Researcher: The target is the bacterial ferric uptake regulation protein: MLEHLKGKGLRWTRQRDVILENFIAAQKHISAQELYELVKKSSPEIGYATVYRCLNLFVDVGIAKERRFDEERVRYESAIFADHHDHLICTECGTIVEFEDERIEKLQDLIASGHGFAVTNHRLELYGKCPKCS

The starting binder is a nanobody: QVQLQESGGGLVQPGGSLRLSCAASGSDFRINAMGWYRQVPGKERELVATIFSSGNTKFADSARGRFTISRGNAKNTVYLQMNNLKPEDTAVYYCWSLFVSGTLSQTWGQGTQVTVSS

The predicted pose of the binder on its target:
Amino acid sequence: MLEHLKGKGLRWTRQRDVILENFIAAQKHISAQELYELVKKSSPEIGYATVYRCLNLFVDVGIAKERRFDEERVRYESAIFADHHDHLICTECGTIVEFEDERIEKLQDLIASGHGFAVTNHRLELYGKCPKCS
Amino acid sequence: QVQLQESGGGLVQPGGSLRLSCAASGSDFRINAMGWYRQVPGKERELVATIFSSGNTKFADSARGRFTISRGNAKNTVYLQMNNLKPEDTAVYYCWSLFVSGTLSQTWGQGTQVTVSS
């Protein structure tokens, strides 16, 4: 039993290393399916369920954040980055464009101050059609 | 609990080189990955380079070809060799580690300033 558990633990840990390598190197917003496709190129023995469970582990330990841009499109991103980027999201193809604009930050601060708020966080997501889907 | 100690930052002229080091210390742990992130004030931390327990490495596009990451002779030590430095490389560089000590955990160093200016 102990040897069996150690063997499973070691195999799981090595699979986690592969998945971690691909996750960190991947695009900022990656789905479980997209990560699986990257992982299986180098390690075809790793199944989708294993990739999915590993992403959930990364969320649980604070390495990743789960982002729901709609009910059917769940994306994961590194939790290590500061979460101050804003998002343009194509409702047709799911393309995500990250942006950061100081003018938006200043306007948010001005509005919040005018209402007596001390803002601690914000999230701005703009939904529409990208040029390819227009 | 794992602690990371960084060194090697500083002021350098464009085209120059710096070598950052990071040592992990603690008890009853095993390193899965160690690497470097950097942060310019007001922006998100970005990956610079990572070395995995397998020996494989990953680099951001901005670092590829100019930076190398390696393990040192000392246990649980990594180096980031930064060559041909540019002003846009100016940032706080954080050592980062993913490790197992009972559970999978991560930790960060305190950061070291790298400044590239003429």

What does the site look like?

Modeller: On the target, helices supply T13, R16, D17, L20, E21, I24, A25, L57, F58 and V61. Loops add G62, I63, A79 through D83 and E100, and a strand adds E98, so charged and hydrophobic side chains lie close together. Numbering runs sequentially along each chain, without an antibody scheme. The structures and binding effects here are a model's presumably reasonable guesses, and none is measured.

Researcher: The first variant is N32R/F52L/L98S, one change in each of the binder's CDR loops. What do the original residues touch?

Modeller: That is unknown, because the starting nanobody cannot be placed reliably on the target. Predicted affinity falls with these changes. The variant's position is also uncertain, and no single change can be blamed.

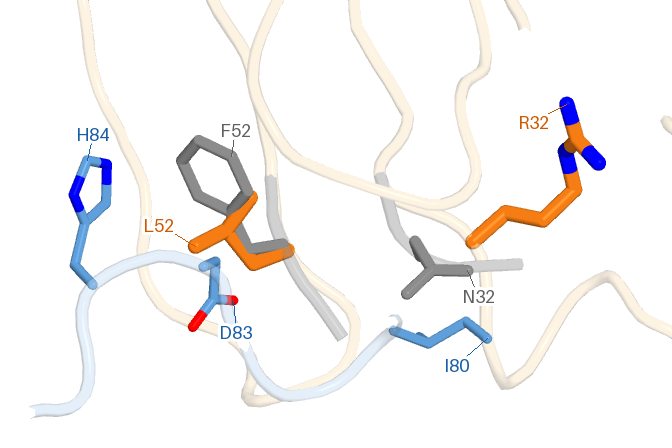
F52L and N32R near target I80, D83 and H84, with old side chains gray, new ones orange and target residues blue. In every panel, a dashed line is a polar contact in that particular model; a bond that most other predictions lack is treated as absent in the text.

Researcher: What about N32E/S54N/L104V, again spread over all three loops of the starting design?

Modeller: Predicted affinity falls here too. With no dependable binding mode before or after, contacts cannot explain it.

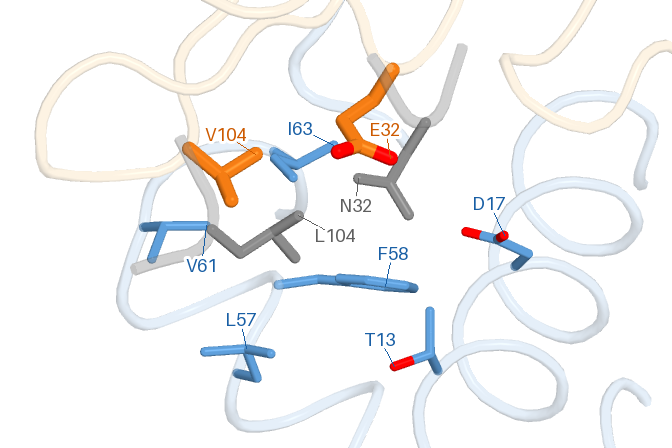
L104V and N32E with target T13, D17, L57, F58, V61 and I63.

Researcher: And L104P alone, in CDR3?

Modeller: The leucine has no known partner, and predicted affinity holds about level without it. Proline restricts the backbone, but the complex remains unresolved.

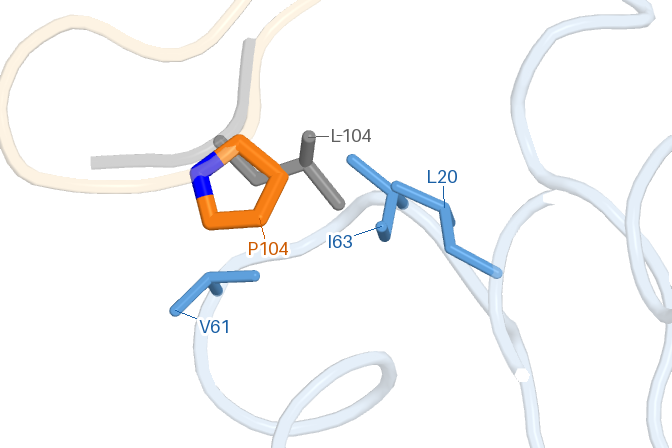
L104P beside target L20, V61 and I63.

Researcher: K58H replaces a CDR2 lysine, also without established contacts. What happens?

Modeller: There is little change in predicted affinity. Swapping the positive charge for a mostly neutral ring leaves the placement in doubt.

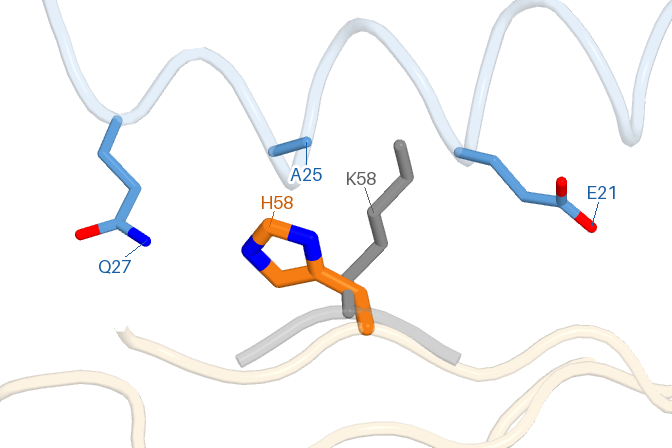
K58H near target E21, A25 and Q27.

Researcher: Next is A33Q/N56H/L98A, one change per loop, still on the unplaced starting design.

Modeller: This combination makes predicted affinity fall. No trustworthy interface emerges, and the three effects cannot be separated.

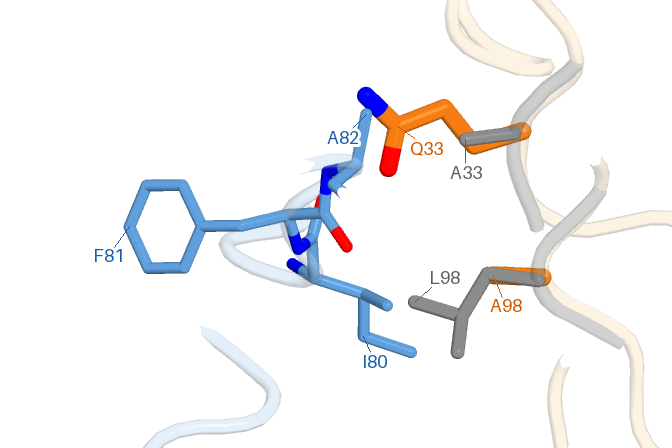
L98A and A33Q with target I80, F81 and A82.

Researcher: S53T adds a methyl group to a CDR2 serine whose partners are unknown. Does that matter?

Modeller: Predicted affinity stays about the same. The threonine just grazes target E21, perhaps too lightly to contribute.

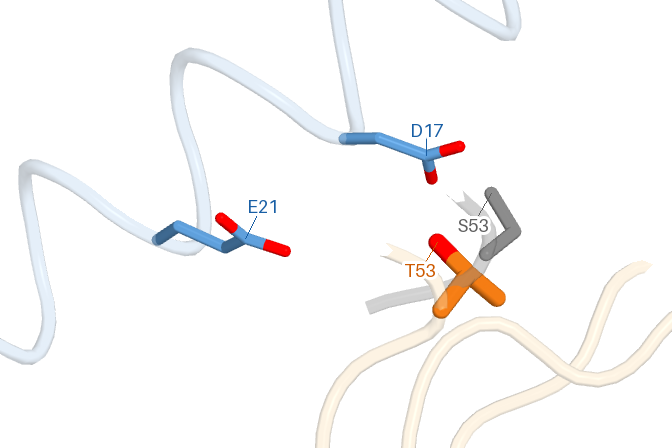
S53T next to target D17 and E21.

Researcher: How does R30N/S54K/N56K fare? It removes a positive charge from CDR1 and adds two to CDR2.

Modeller: None of the old residues has a defined contact, and predicted affinity falls when they are replaced. The variant has no convincing placement either, so the cause stays open.

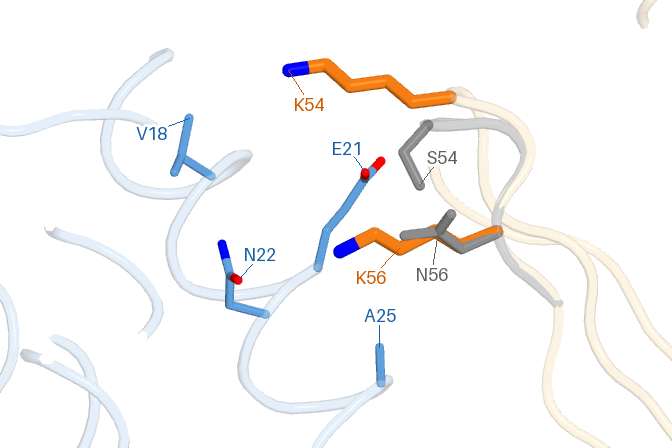
S54K and N56K near target V18, E21, N22 and A25.

Researcher: Take L98K by itself, a charge in place of a CDR3 leucine with no assigned contacts.

Modeller: Predicted affinity falls. There is no reliable structure to explain why, though serine and alanine here also appear in variants that do worse. The binder may need a sizeable hydrophobic residue at 98.

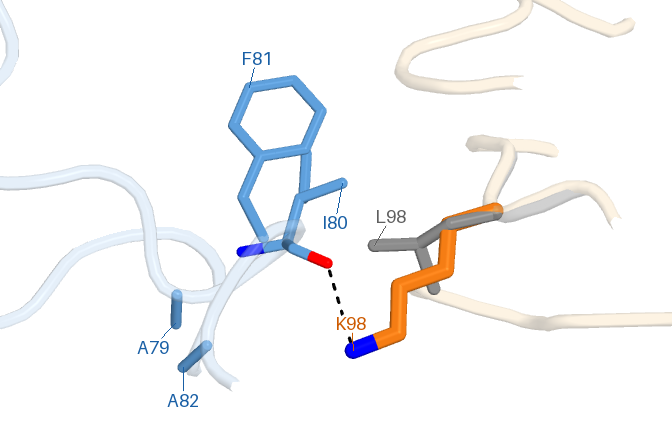
L98K with target A79, I80, F81 and A82.

Researcher: Back at the binder's unplaced L104, what does L104F do?

Modeller: It leaves predicted affinity roughly unchanged. The ring rests against target F58, V61 and I63, a chemically suitable hydrophobic patch, but those contacts bring no clear advantage. The starting sequence is still the best design so far.

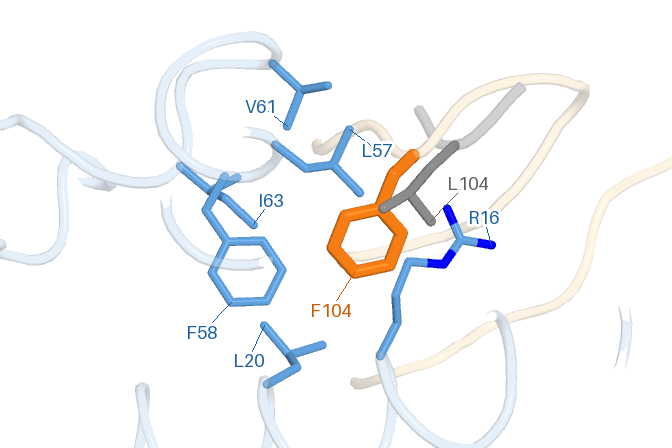
L104F among target R16, L20, L57, F58, V61 and I63.

Researcher: L98I swaps the starting leucine, with its unknown contacts, for an isomer. What is the result?

Modeller: Predicted affinity rises, and this becomes the best design so far. The nanobody now has a credible position, with its I98 against target L20 and I63. Those nonpolar neighbours would suit lysine poorly. Since leucine is similarly hydrophobic, shape probably matters too: isoleucine branches closer to the backbone, which may fit this surface or steady the loop.

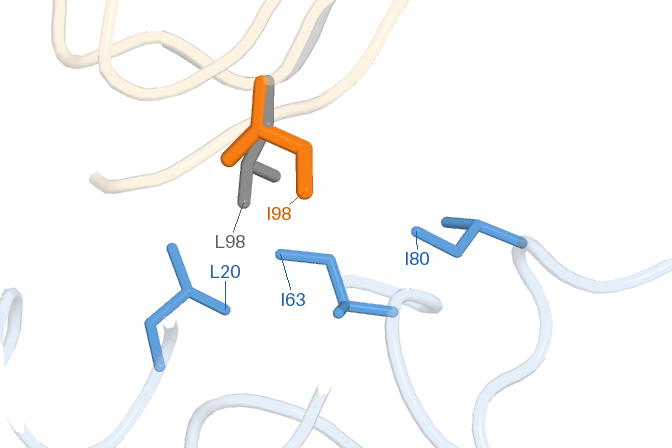
L98I with target L20, I63 and I80.

Researcher: With L98I kept, consider S54E in CDR2.

Modeller: The binder's S54 hydrogen-bonds to target E21. With glutamate there, predicted affinity falls sharply. The binding mode becomes uncertain again, plausibly because a small hydrogen-bond donor gives way to a longer side chain that repels E21.

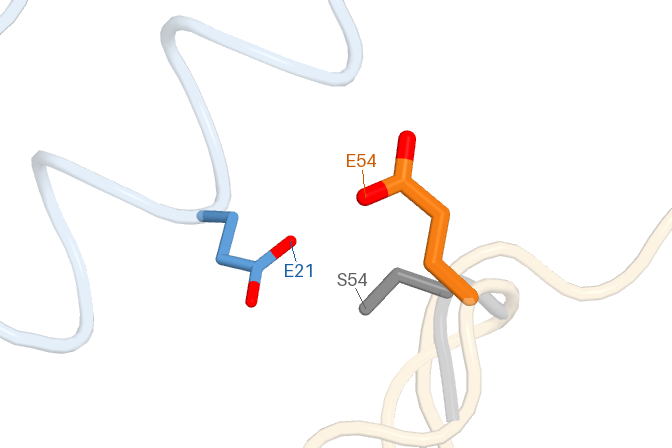
S54E and target E21, with the variant laid onto the earlier design's pose.

Researcher: What about N56L, two residues along?

Modeller: The binder's N56 both hydrogen-bonds to target E21 and lies against it. Predicted affinity falls with leucine. The packing survives but the hydrogen bond goes, which suggests that this carboxylate needs a polar partner as well as cover.

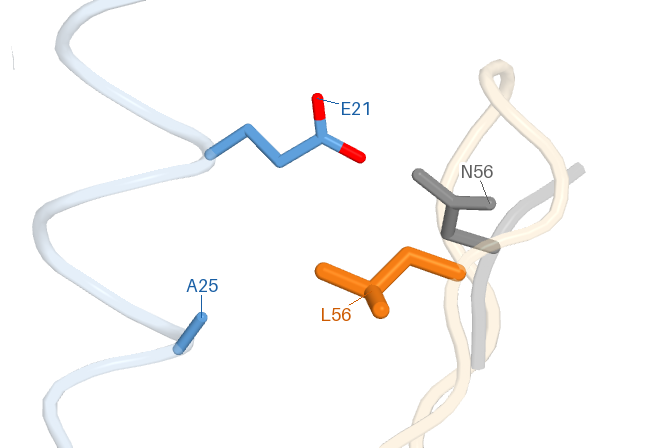
N56L beside target E21 and A25.

Researcher: F52H exchanges one ring for another in the same loop. How does it compare?

Modeller: The binder's F52 sits against target E21 and I24, and replacing it brings a large fall in predicted affinity. The nanobody can no longer be placed with confidence. Histidine is smaller and more polar, so it probably makes a poor cover for I24 and the nonpolar stem of E21.

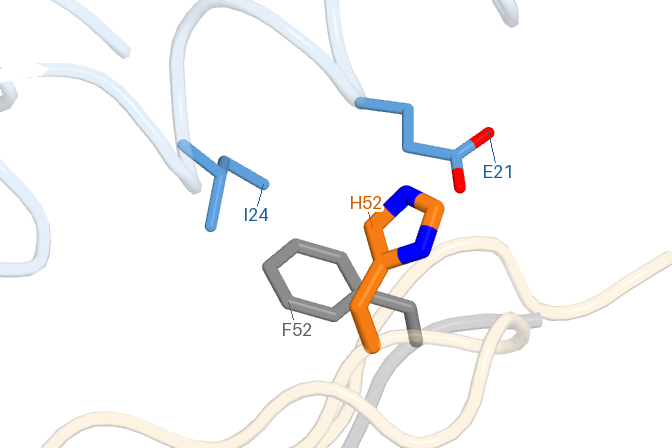
F52H with target E21 and I24.

Researcher: And S54K alone, replacing the serine that hydrogen-bonds to target E21?

Modeller: Predicted affinity falls. The lysine does pack against E21 and form a salt bridge with it, but the nanobody shifts. Its N32 gains contact with target L20 and its R30 moves away from the like-charged target R16, while F52 loses its packing on E21 and N56 its hydrogen bond. The salt bridge apparently cannot repay those losses. Both charges do worse than serine here, so small size probably counts.

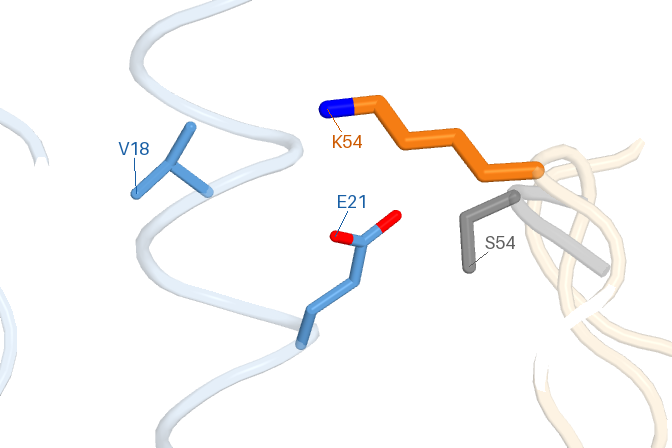
S54K near target V18 and E21.

Researcher: Moving to CDR3, still on the L98I design, what does Q106R do?

Modeller: The binder's Q106 makes a hydrogen bond to the backbone of target G62. With arginine, predicted affinity rises, giving a new best design so far. R106 hydrogen-bonds to the backbone of target G62, A79 and F81, and packs against G62, I63 and A79. In the binder's framework, R45 gains contact with target F81 and W108 with A82, while Y37 leaves I80. The longer side chain seems to engage both target loops, though the gain could come from packing, hydrogen bonds or the framework contacts.

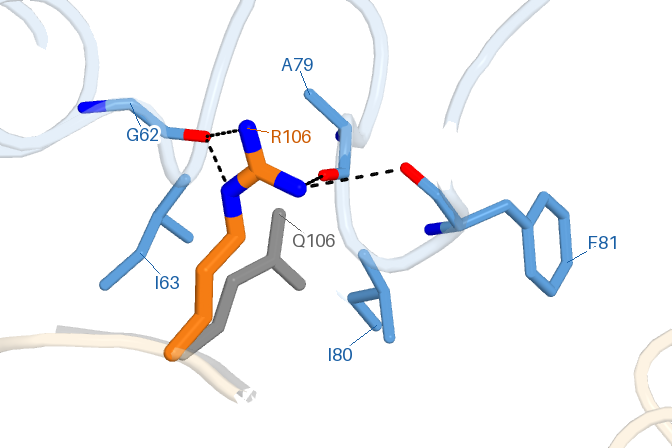
Q106R with target G62, I63, A79, I80 and F81.

Researcher: On top of L98I/Q106R comes N32S/F59H/L104I. What are those positions doing beforehand?

Modeller: In CDR1, N32 hydrogen-bonds to target D17 and touches L20. F59 in CDR2 has no persistent target contact, and L104 in CDR3 lies against target F58 and I63. Predicted affinity rises with the three changes, and all are carried forward.

The binder's S32 keeps the bond to D17 without touching L20, and H59 still has no stable partner. I104 packs against target R16, L57 and I63. Meanwhile, the binder's I98 loses contact with target I24, and R106 with I63. Isoleucine may fit the hydrophobic patch and the stem of R16 better, but no change is isolated, so the credit belongs to the set.

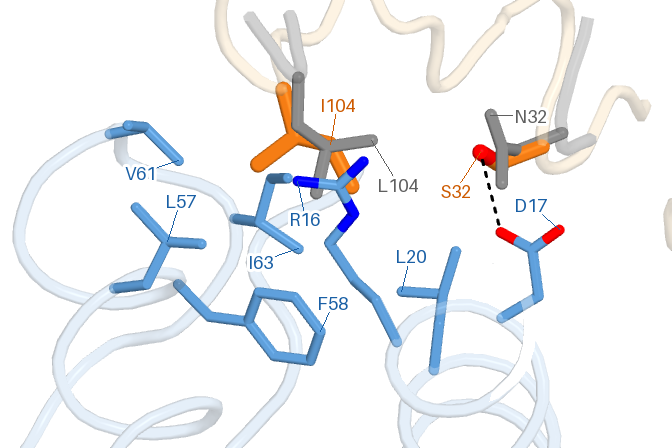
L104I and N32S with target R16, D17, L20, L57, F58, V61 and I63.

Researcher: What happens to that design with R30P in CDR1?

Modeller: The binder's R30 forms a salt bridge with target D17, while sitting close to the positive target R16. Predicted affinity falls steeply with proline. P30 makes no lasting contact, and the binder's I104 trades target R16 for V61. The salt bridge probably outweighs the nearby repulsion, although proline may also distort the loop.

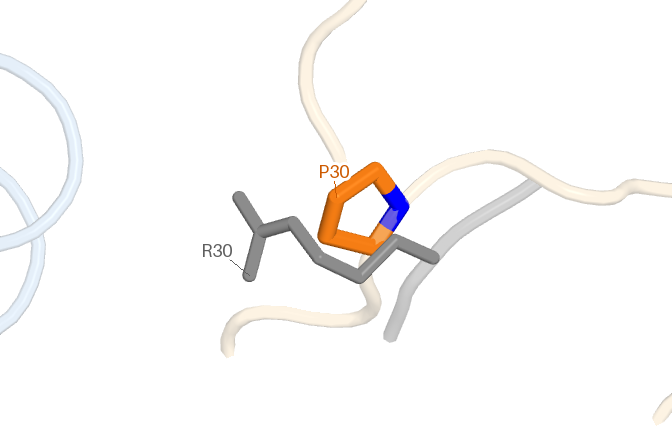
R30P, with no target residue close enough to be drawn.

Researcher: And R106L, on the same best design so far?

Modeller: Here the binder's R106 hydrogen-bonds to the backbone of target G62, A79 and F81 and packs against G62. Predicted affinity hardly moves with leucine, so arginine stays. L106 gives up the hydrogen bonds and nestles against target I63 and I80. The binder's Y37 and R45 lose contact with target F81, R45 approaches the like-charged target K65, and the binder's E44 draws away from the like-charged target E98. Hydrophobic packing seems able to stand in for the polar network.

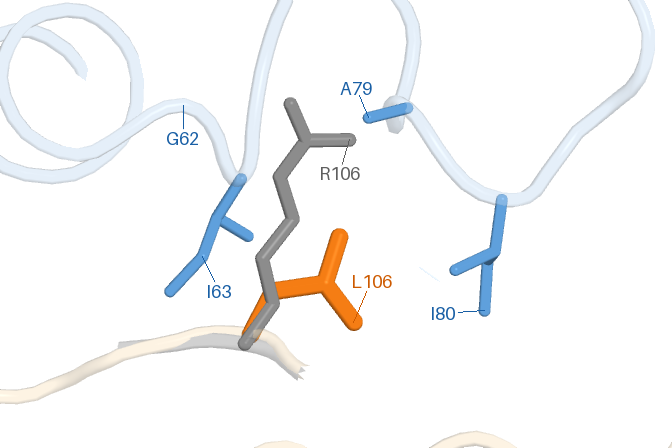
R106L beside target G62, I63, A79 and I80.

Researcher: Which design comes out best overall?

Modeller: It is N32S/F59H/L98I/L104I/Q106R, with predicted affinity far above the start and an interface modelled with moderate confidence. Its sequence is: QVQLQESGGGLVQPGGSLRLSCAASGSDFRISAMGWYRQVPGKERELVATIFSSGNTKHADSARGRFTISRGNAKNTVYLQMNNLKPEDTAVYYCWSIFVSGTISRTWGQGTQVTVSS

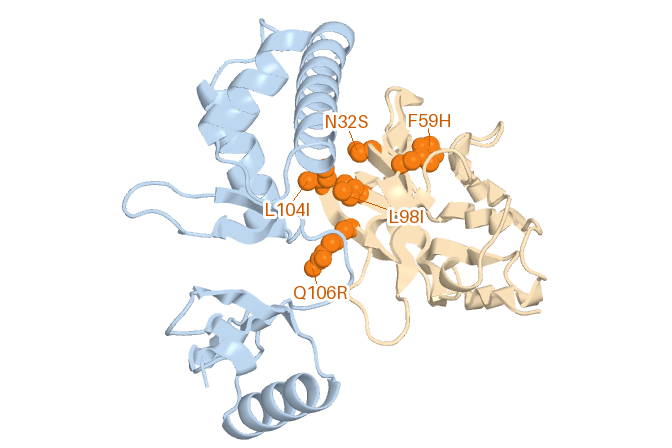
The whole final complex, with the target pale blue, the binder pale orange and side chains that differ from the start as orange spheres.

Researcher: So what does this target want from a binder?

Modeller: The predictions favor polar partners for the target's two helical acids. Target D17 takes a salt bridge from the binder's R30 and hydrogen bonds from S32 and S53. Target E21 takes hydrogen bonds from the neutral S54 and N56, with the hydrophobic ring of F52 covering it and target I24.

In CDR3, they favor isoleucine at 98, against target L20, I63 and I80. Isoleucine at 104 meets target R16, L57 and I63, though its own benefit is unproven. Position 106 can either bond to the target's loop backbone with arginine or pack with leucine. The binder's Y37, R45, L47, W96 and W108 cover the target's I80 to A82 stretch, and R45 pairs with target E100, but no variant changes those residues.

The predictions argue against either charge at binder position 54, histidine at 52, leucine at 56, proline at 30 and lysine at 98. They also favor keeping the existing contacts around target E21 over adding a salt bridge that displaces them.